Nanobody design against the camphor resistance protein CrcB

The target is the camphor resistance protein CrcB from Hyphomicrobiales, possibly one domain of it: MICLTGVRAMAADGLITVRSSYAAKETMERLEAEVKAKGLTVFARVDHTAGAAAVGLRLRPTDLLIFGNAKGGTPLMQAAQTISIDLPLKAMVWQDESGAAWLSYNDPAWLAKRHGLGSDVQPTVDALSGALRALAKAAAGIP

The starting nanobody, numbered sequentially like the target, is: DVQLQASGGGSVQAGGSLRLSCVASQNISRFDTVGWYRQVPGSQRERVALIYDDDTEYAGSVEGRFTISRDNAKNSIYLQMNNLKPEDSAVYYCRAGDFGQYWGQGTQVTVSS

Predicted structure:
């Protein structure tokens, strides 16, 4: 996979991270709006910063969106039921110690490989990868 | 439900050209990924060419010879295949959808040496 302009080098296998042009709060608002505009379902939003605050701990902005579509995800689970642990799709927005905001998500190709899926799901993996790339670029303001 | 109709296959001699077309029953401009895949009997389908958001990707074996394009006004996806080789013989399928769920029925390409 050719690395995208603006993509930070991977610290973890299968994690794609892009720099946001916006603060973390706005990046997440944009991401949620783009997910909805694509007709995807938002299943959950997990505000880890608020969760930390609720137990008296400080955490820099860290926010997770869980989203997807059963039509897209079910064929993968039919091919390998264990991939269900990694679905629905998810993306997170976070702020680093310098104040820069980032958007991270799992690489669908890496997820497919993790669960022993091969070329028979490649077309689905390609579509999910394109959709996630487009969502990330729109949310992060990447041209 | 989106229906895809593939056409343009046929028989050509090595070195020849073909242009595959795939017409969608609905507007395809909303799809971030559209592409062409091919299958030889007894093998899995393999990626040939993608329009992947705002970029294109090609299988190494066809790079420089094949060009994918889309015409959103005509709800169509194309594959221009130049300098065809016998190993390019396969059934070619177009694919679209937010999750790659829509397939064309396939069009046979046969390249004779």

Every structure and every effect on binding described here is a computational prediction, not a measurement.

Is binding lost with the nanobody changes Asp54Glu and Asp55Ile in CDR2 and Gly97Arg in CDR3? Yes, predicted binding declines sharply. In the starting design, Asp54 forms a salt bridge with target Lys137, Asp55 rests against target Arg133, and Gly97 grazes target Ala127. The variant cannot be placed reliably on the target, so no new contacts reveal which change is responsible. The starting sequence remains the working design.

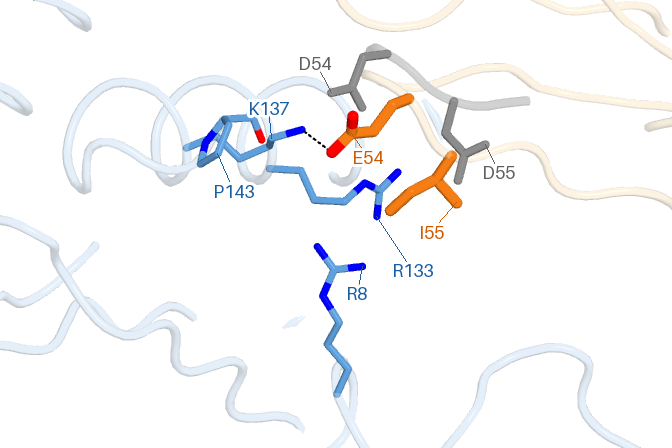
Asp55Ile and Asp54Glu are shown with target Arg8, Arg133, Lys137 and Pro143, with old side chains gray, new ones orange and target residues blue. In every panel, a dashed line is a polar contact in that particular model; the text goes by what most predictions agree on, which may be fewer bonds.

How is the thermodynamic favourability of binding affected by Tyr102Trp in CDR3? It is predicted to stay about the same. Either ring only brushes target Lys71, so the larger one finds no extra surface to cover. Binder Arg95 gains a hydrogen bond to the backbone of target Pro123, without evident benefit. Tyr102 stays.

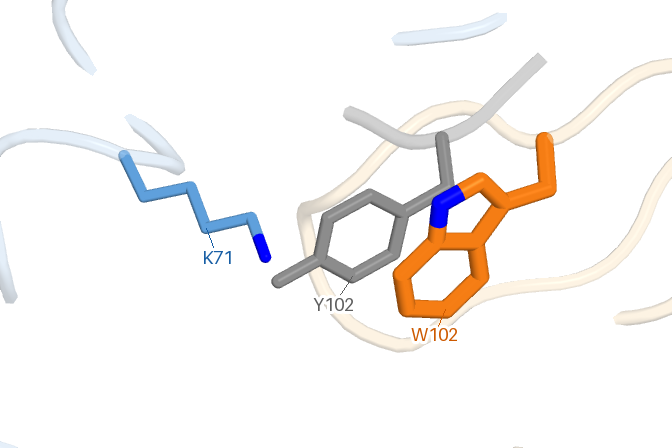
Tyr102Trp is shown with target Lys71.

What is the expected binding outcome of Gly100Glu in CDR3? Probably much improved binding. Glycine hardly reaches target Ala127, whereas glutamate lies along target Lys71 and forms a salt bridge with it. Binder Phe99 also gains target Leu89 and Ala131, and binder Asp98 gains Ala131, although contacts with target Ser119 and Pro123 slip. The benefit may come from both the new charge pair and a better seated loop. Glu100 enters the working design.

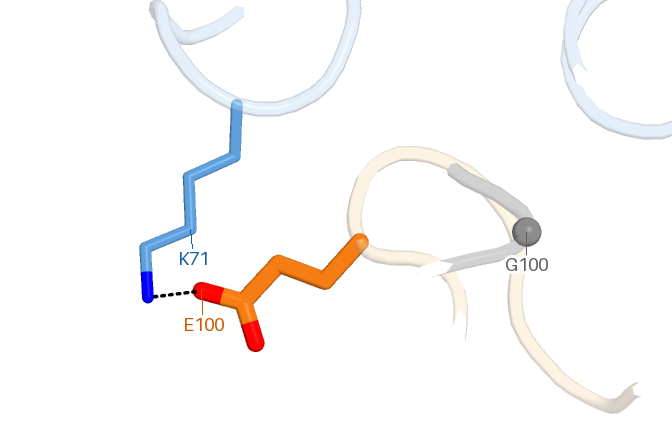
Gly100Glu is shown with target Lys71, with the old binder laid onto the new pose.

Is binding lost with Glu100Met at that same position? Yes, modelled binding declines. Methionine still lies against target Lys71 but cannot pair with its charge. Binder Phe99 also loses target Asn69 and Gly72, and binder Asp98 loses target Ala131, so the cost may reflect a shifted loop as much as the missing salt bridge. Glu100 is retained.

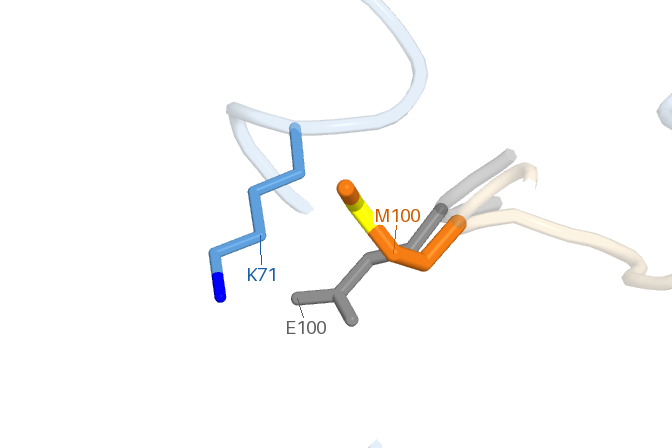
Glu100Met is shown with target Lys71.

How is the favourability of binding affected by Thr33Asn in CDR1 with Tyr52Phe and Asp55Arg in CDR2? It is essentially unaffected in the prediction. Thr33 rests on target Ala127, while asparagine hydrogen-bonds to that residue's backbone and meets target Gly130. Phe52 largely gives up the tyrosine's contact with target Arg133, and Arg55 replaces a salt bridge to Arg133 with a nearby like charge. Gains and losses may cancel, or each may matter little. None of these changes is kept.

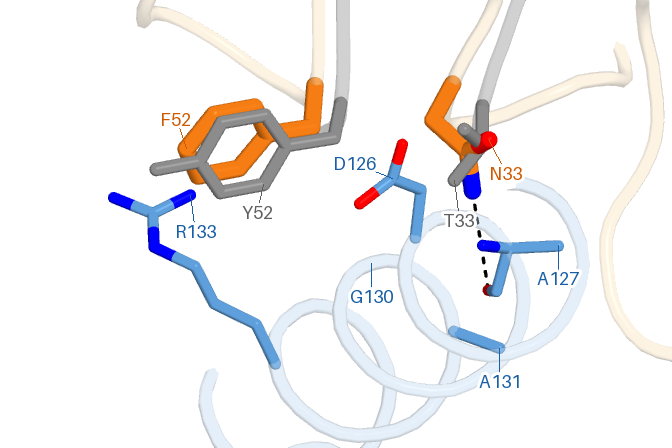
Thr33Asn and Tyr52Phe are shown with target Asp126, Ala127, Gly130, Ala131 and Arg133.

What is the expected binding outcome of Tyr52Met in CDR2 with Gly97Ala in CDR3? Probably improved binding. Tyrosine leans on target Arg133, while the flexible methionine also covers target Ser129 and Gly130. Alanine's methyl group settles onto target Ala127, which glycine only skims, although binder Thr33 loses its contact there. Both changes plausibly fit the small residues of this target helix more closely, but their shares cannot be separated. Both join the working design.

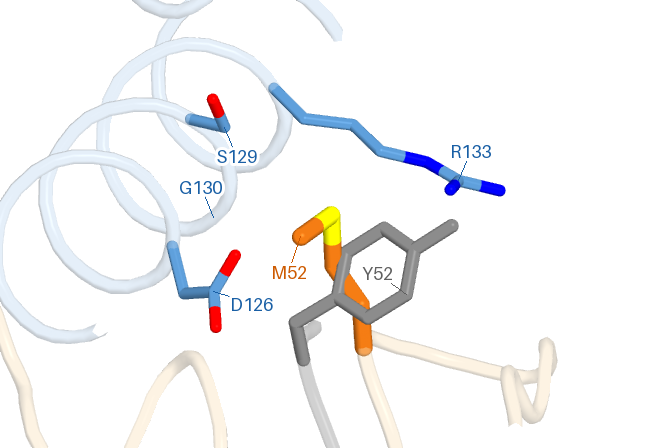
Tyr52Met is shown with target Asp126, Ser129, Gly130 and Arg133.

Is binding lost with Phe99Leu and Gln101Tyr, both in CDR3? Yes, computed binding falls steeply. Phe99 sits among target Leu40, Leu89, Leu128 and Ala131, and the smaller leucine keeps only Leu40. Gln101 lies against target Pro123 and Ala127 and hydrogen-bonds to target Thr124, whereas tyrosine merely grazes target Pro75. Either the underfilled hydrophobic pocket or the lost polar anchor could account for the fall. The working design is unchanged.

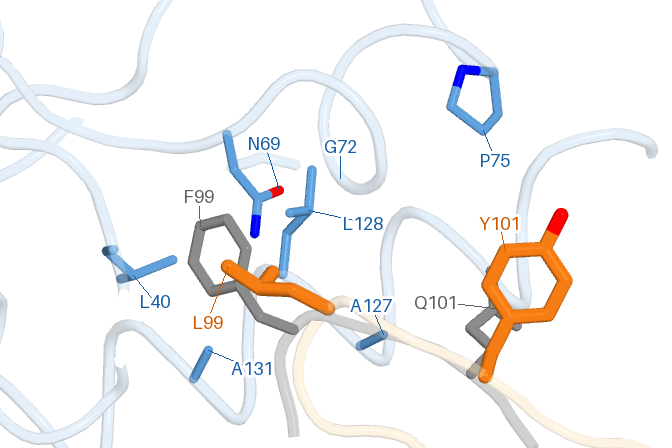
Phe99Leu and Gln101Tyr are shown with target Leu40, Asn69, Gly72, Pro75, Ala127, Leu128 and Ala131.

How is the favourability of binding affected by Asp32Asn in CDR1, Asp53Trp in CDR2 and Phe99Gln in CDR3? It is predicted to go down a long way. The changes remove the salt bridges from Asp32 to target Lys38 and from Asp53 to target Lys137, and swap the ring in the hydrophobic pocket for a polar amide. Any of these could be costly, but the variant has no dependable modelled position from which to judge. All are discarded.

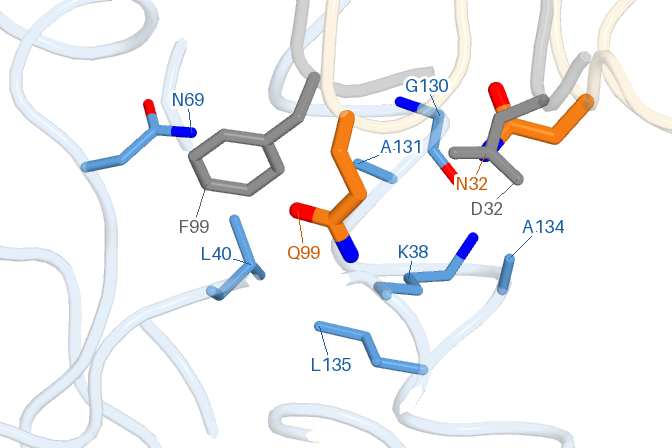
Phe99Gln and Asp32Asn are shown with target Lys38, Leu40, Asn69, Gly130, Ala131, Ala134 and Leu135, with the variant laid onto the earlier design's pose.

What is the expected binding outcome of Val34Leu in CDR1? Probably improved binding. Neither side chain makes lasting contact with the target, and the only gain is that binder Asp32 now reaches target Ala134. Leucine may adjust how the nanobody supports CDR1, but the contacts do not really explain the result. Leu34 becomes part of the working design.

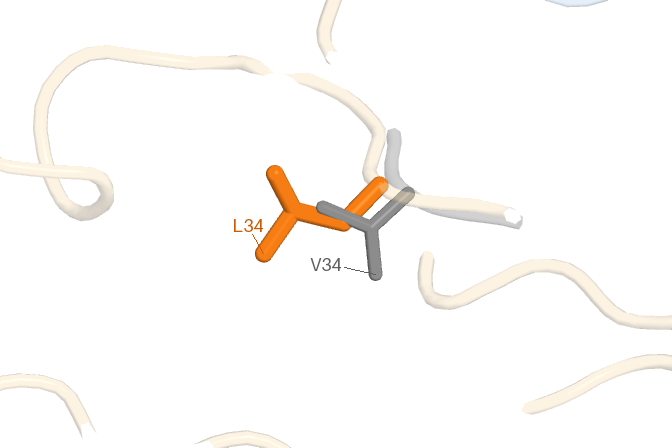
Val34Leu is shown, with no target residue close enough to be drawn.

Is binding lost with Asp32Asn in CDR1 and Met52Leu in CDR2? Yes, predicted binding declines greatly. Asparagine keeps the aspartate's contacts with target Gly130, Ala131 and Ala134 but loses the salt bridge to target Lys38. The branched leucine only skims target Gly130 and Arg133, where methionine lies snugly. Binder Phe99 and Gln101 lose contacts too. The missing charge and the looser fit are both plausible causes, and neither change is adopted.

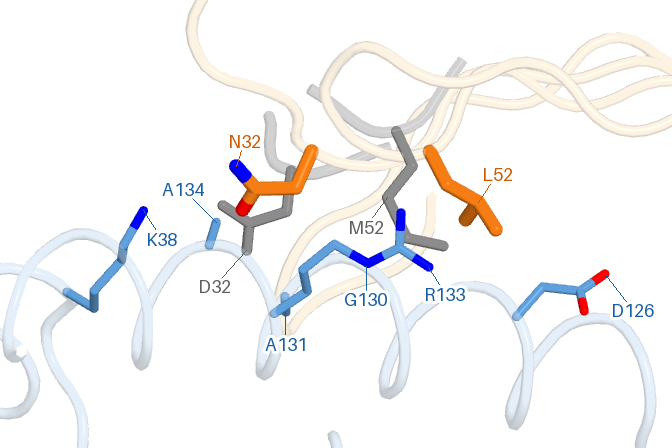
Asp32Asn and Met52Leu are shown with target Lys38, Asp126, Gly130, Ala131, Arg133 and Ala134.

How is the favourability of binding affected by Asp55Lys in CDR2 with Glu100Ala in CDR3? It is computed to be about the same. Lys55 puts a positive charge beside target Arg133 in place of a salt bridge, as arginine did earlier, which suggests that this pairing is dispensable. In the current working design, Glu100 touches target Lys71 without a salt bridge, and alanine preserves the contact. Asp55 and Glu100 stay.

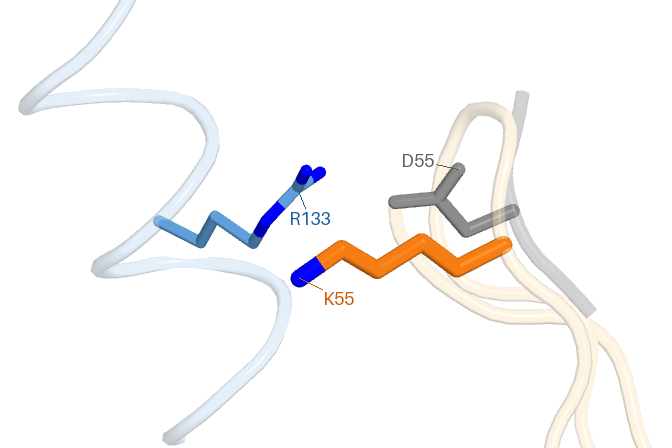
Asp55Lys is shown with target Arg133.

What is the expected binding outcome of Asp98Asn in CDR3? Probably diminished binding. Both side chains only brush target Ala127 and Ala131, so direct contacts offer no explanation. Elsewhere, binder Met52, Glu100 and Gln101 let go of target Arg133, Lys71 and Pro123 respectively, while other contacts form with target Asp126 and Pro123. Aspartate may help hold the loop in position, and it is retained.

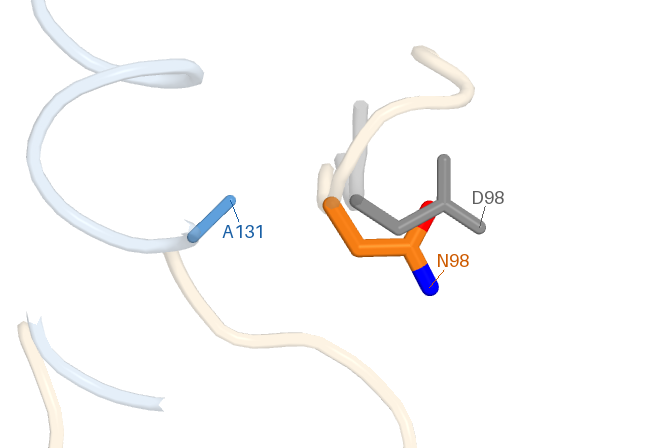
Asp98Asn is shown with target Ala131.

Is binding lost with Leu50Ile in CDR2? No, it is preserved in the prediction. Both isomers rest against target Asp126, and nothing else at the interface changes, so this spot seems indifferent to where the side chain branches. The working design keeps Leu50.

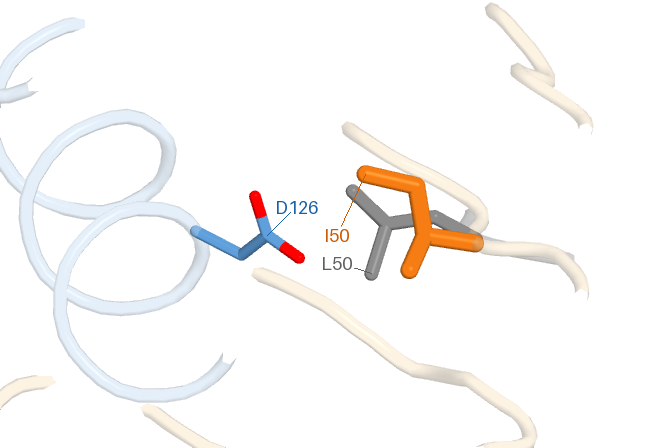
Leu50Ile is shown with target Asp126.

How is the favourability of binding affected by Thr33Ser in CDR1 with Phe99Tyr and Glu100Ile in CDR3? It is predicted to go up. Tyrosine keeps the phenylalanine's hydrophobic contacts with target Leu40, Leu89, Leu128 and Ala131, gives up target Phe67, reaches target Asn69 and Gly72, and hydrogen-bonds to the Asn69 backbone. Ile100 lies against target Lys71 as glutamate did, and Ser33 is as marginal as threonine. Binder Asp53 also gains a salt bridge to target Arg133. The tyrosine's hydrogen bond is an attractive explanation, but it is not tested alone. All three changes are carried forward.

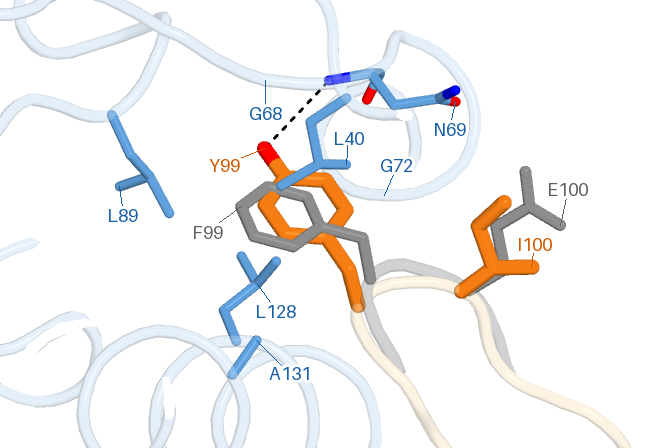
Phe99Tyr and Glu100Ile are shown with target Leu40, Gly68, Asn69, Gly72, Leu89, Leu128 and Ala131.

What is the expected binding outcome of Asp32Tyr in CDR1? Probably diminished binding. Tyrosine still covers target Gly130, Ala131 and Ala134 and leans on target Lys38, but it cannot form the salt bridge. With no other contacts changing, this suggests that the negative charge matters, in agreement with both variants carrying Asn32. Asp32 stays.

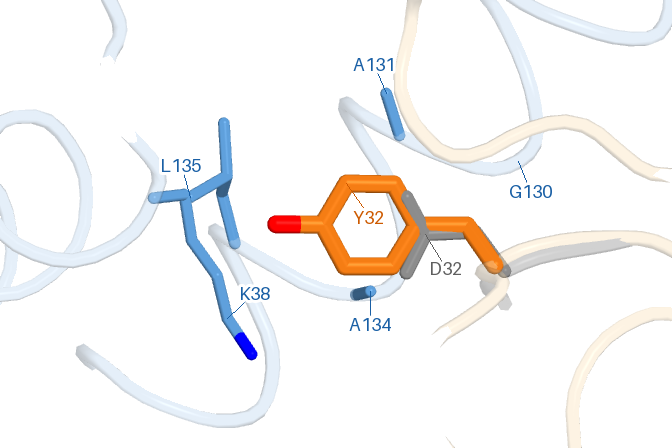
Asp32Tyr is shown with target Lys38, Gly130, Ala131, Ala134 and Leu135.

Is binding lost with Ser33Met in CDR1 and Asp55Trp in CDR2? Yes, modelled binding drops heavily. Methionine, like serine, hardly touches target Asp126 and Ala127. Tryptophan trades the salt bridge with target Arg133 for a glancing contact, and binder Met52 loses target Ser129. Earlier variants tolerate losing that bridge, so added hydrophobic bulk at either position is a likelier cause, though the contacts do not establish it. Both changes are dropped.

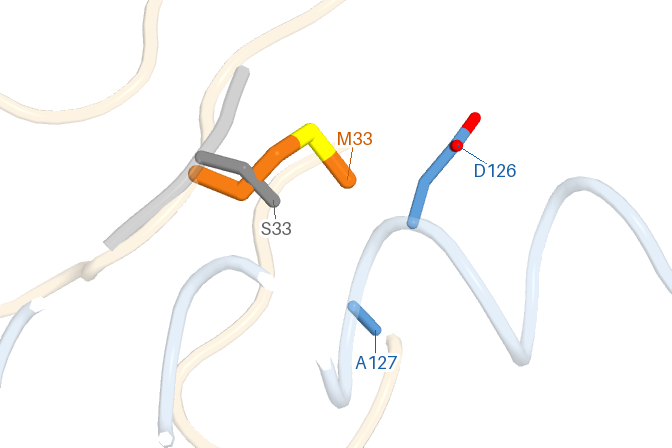
Ser33Met is shown with target Asp126 and Ala127.

How is the favourability of binding affected by Tyr99His in CDR3? It goes down in the prediction. Histidine keeps target Leu40 and hydrogen-bonds to the backbone of target Lys38, but it loses the bond to target Asn69 and the rest of the pocket, including Leu89, Leu128 and Ala131. The smaller, more polar ring seems unable to fill this site. Tyr99 is retained.

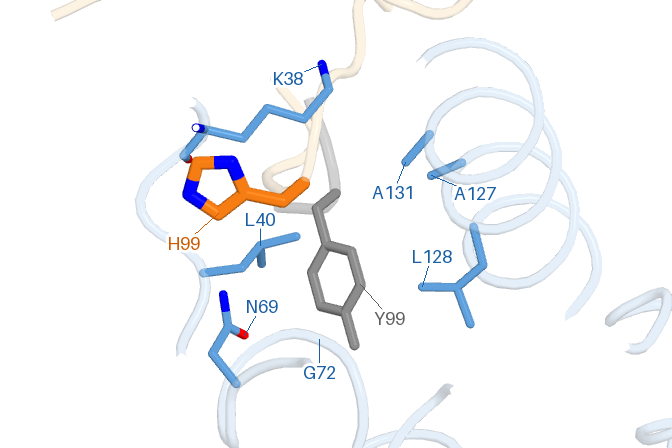
Tyr99His is shown with target Lys38, Leu40, Asn69, Gly72, Ala127, Leu128 and Ala131.

Which design is best overall? It is the working design carrying Thr33Ser, Val34Leu, Tyr52Met, Gly97Ala, Phe99Tyr and Gly100Ile, which has a confidently modelled interface and is predicted to bind far better than the start: DVQLQASGGGSVQAGGSLRLSCVASQNISRFDSLGWYRQVPGSQRERVALIMDDDTEYAGSVEGRFTISRDNAKNSIYLQMNNLKPEDSAVYYCRAADYIQYWGQGTQVTVSS

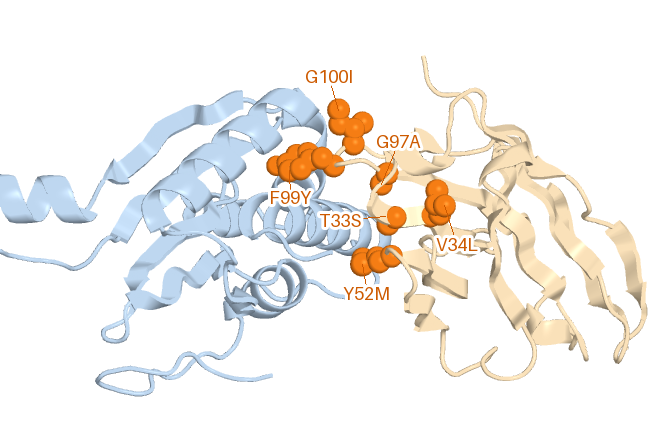
The final complex is shown with the target pale blue, the binder pale orange and the side chains that differ from the start as orange spheres.

What does this target want from a binder? The predictions favor a large aromatic residue at binder position 99, filling the pocket of target Leu40, Leu89, Leu128 and Ala131, with tyrosine also bonding to the Asn69 backbone. They favor aspartate at binder position 32, opposite target Lys38. Along the target helix from Asp126 to Arg133, the best design uses flexible Met52 and small Ala97. Binder position 100 appears to benefit from a side chain against target Lys71, though it need not always be charged.

The favored designs also keep binder Gln101 bonded to target Thr124, Asp53 paired with target Lys137, and Asp98 and Leu34 in apparently supporting roles. Framework Tyr37, Arg47 and Trp103 meet target Pro123 and Asp126, but are never varied. Binder positions 50 and 102 tolerate the conservative changes tried, and position 55 accepts either charge.

The predictions argue against neutralizing binder Asp32 or Asp98, and against smaller side chains at position 99. Less certainly, because the evidence comes from combined changes, they disfavor leucine at 52, arginine at 97, tyrosine at 101 and large hydrophobic residues at 33, 53 or 55.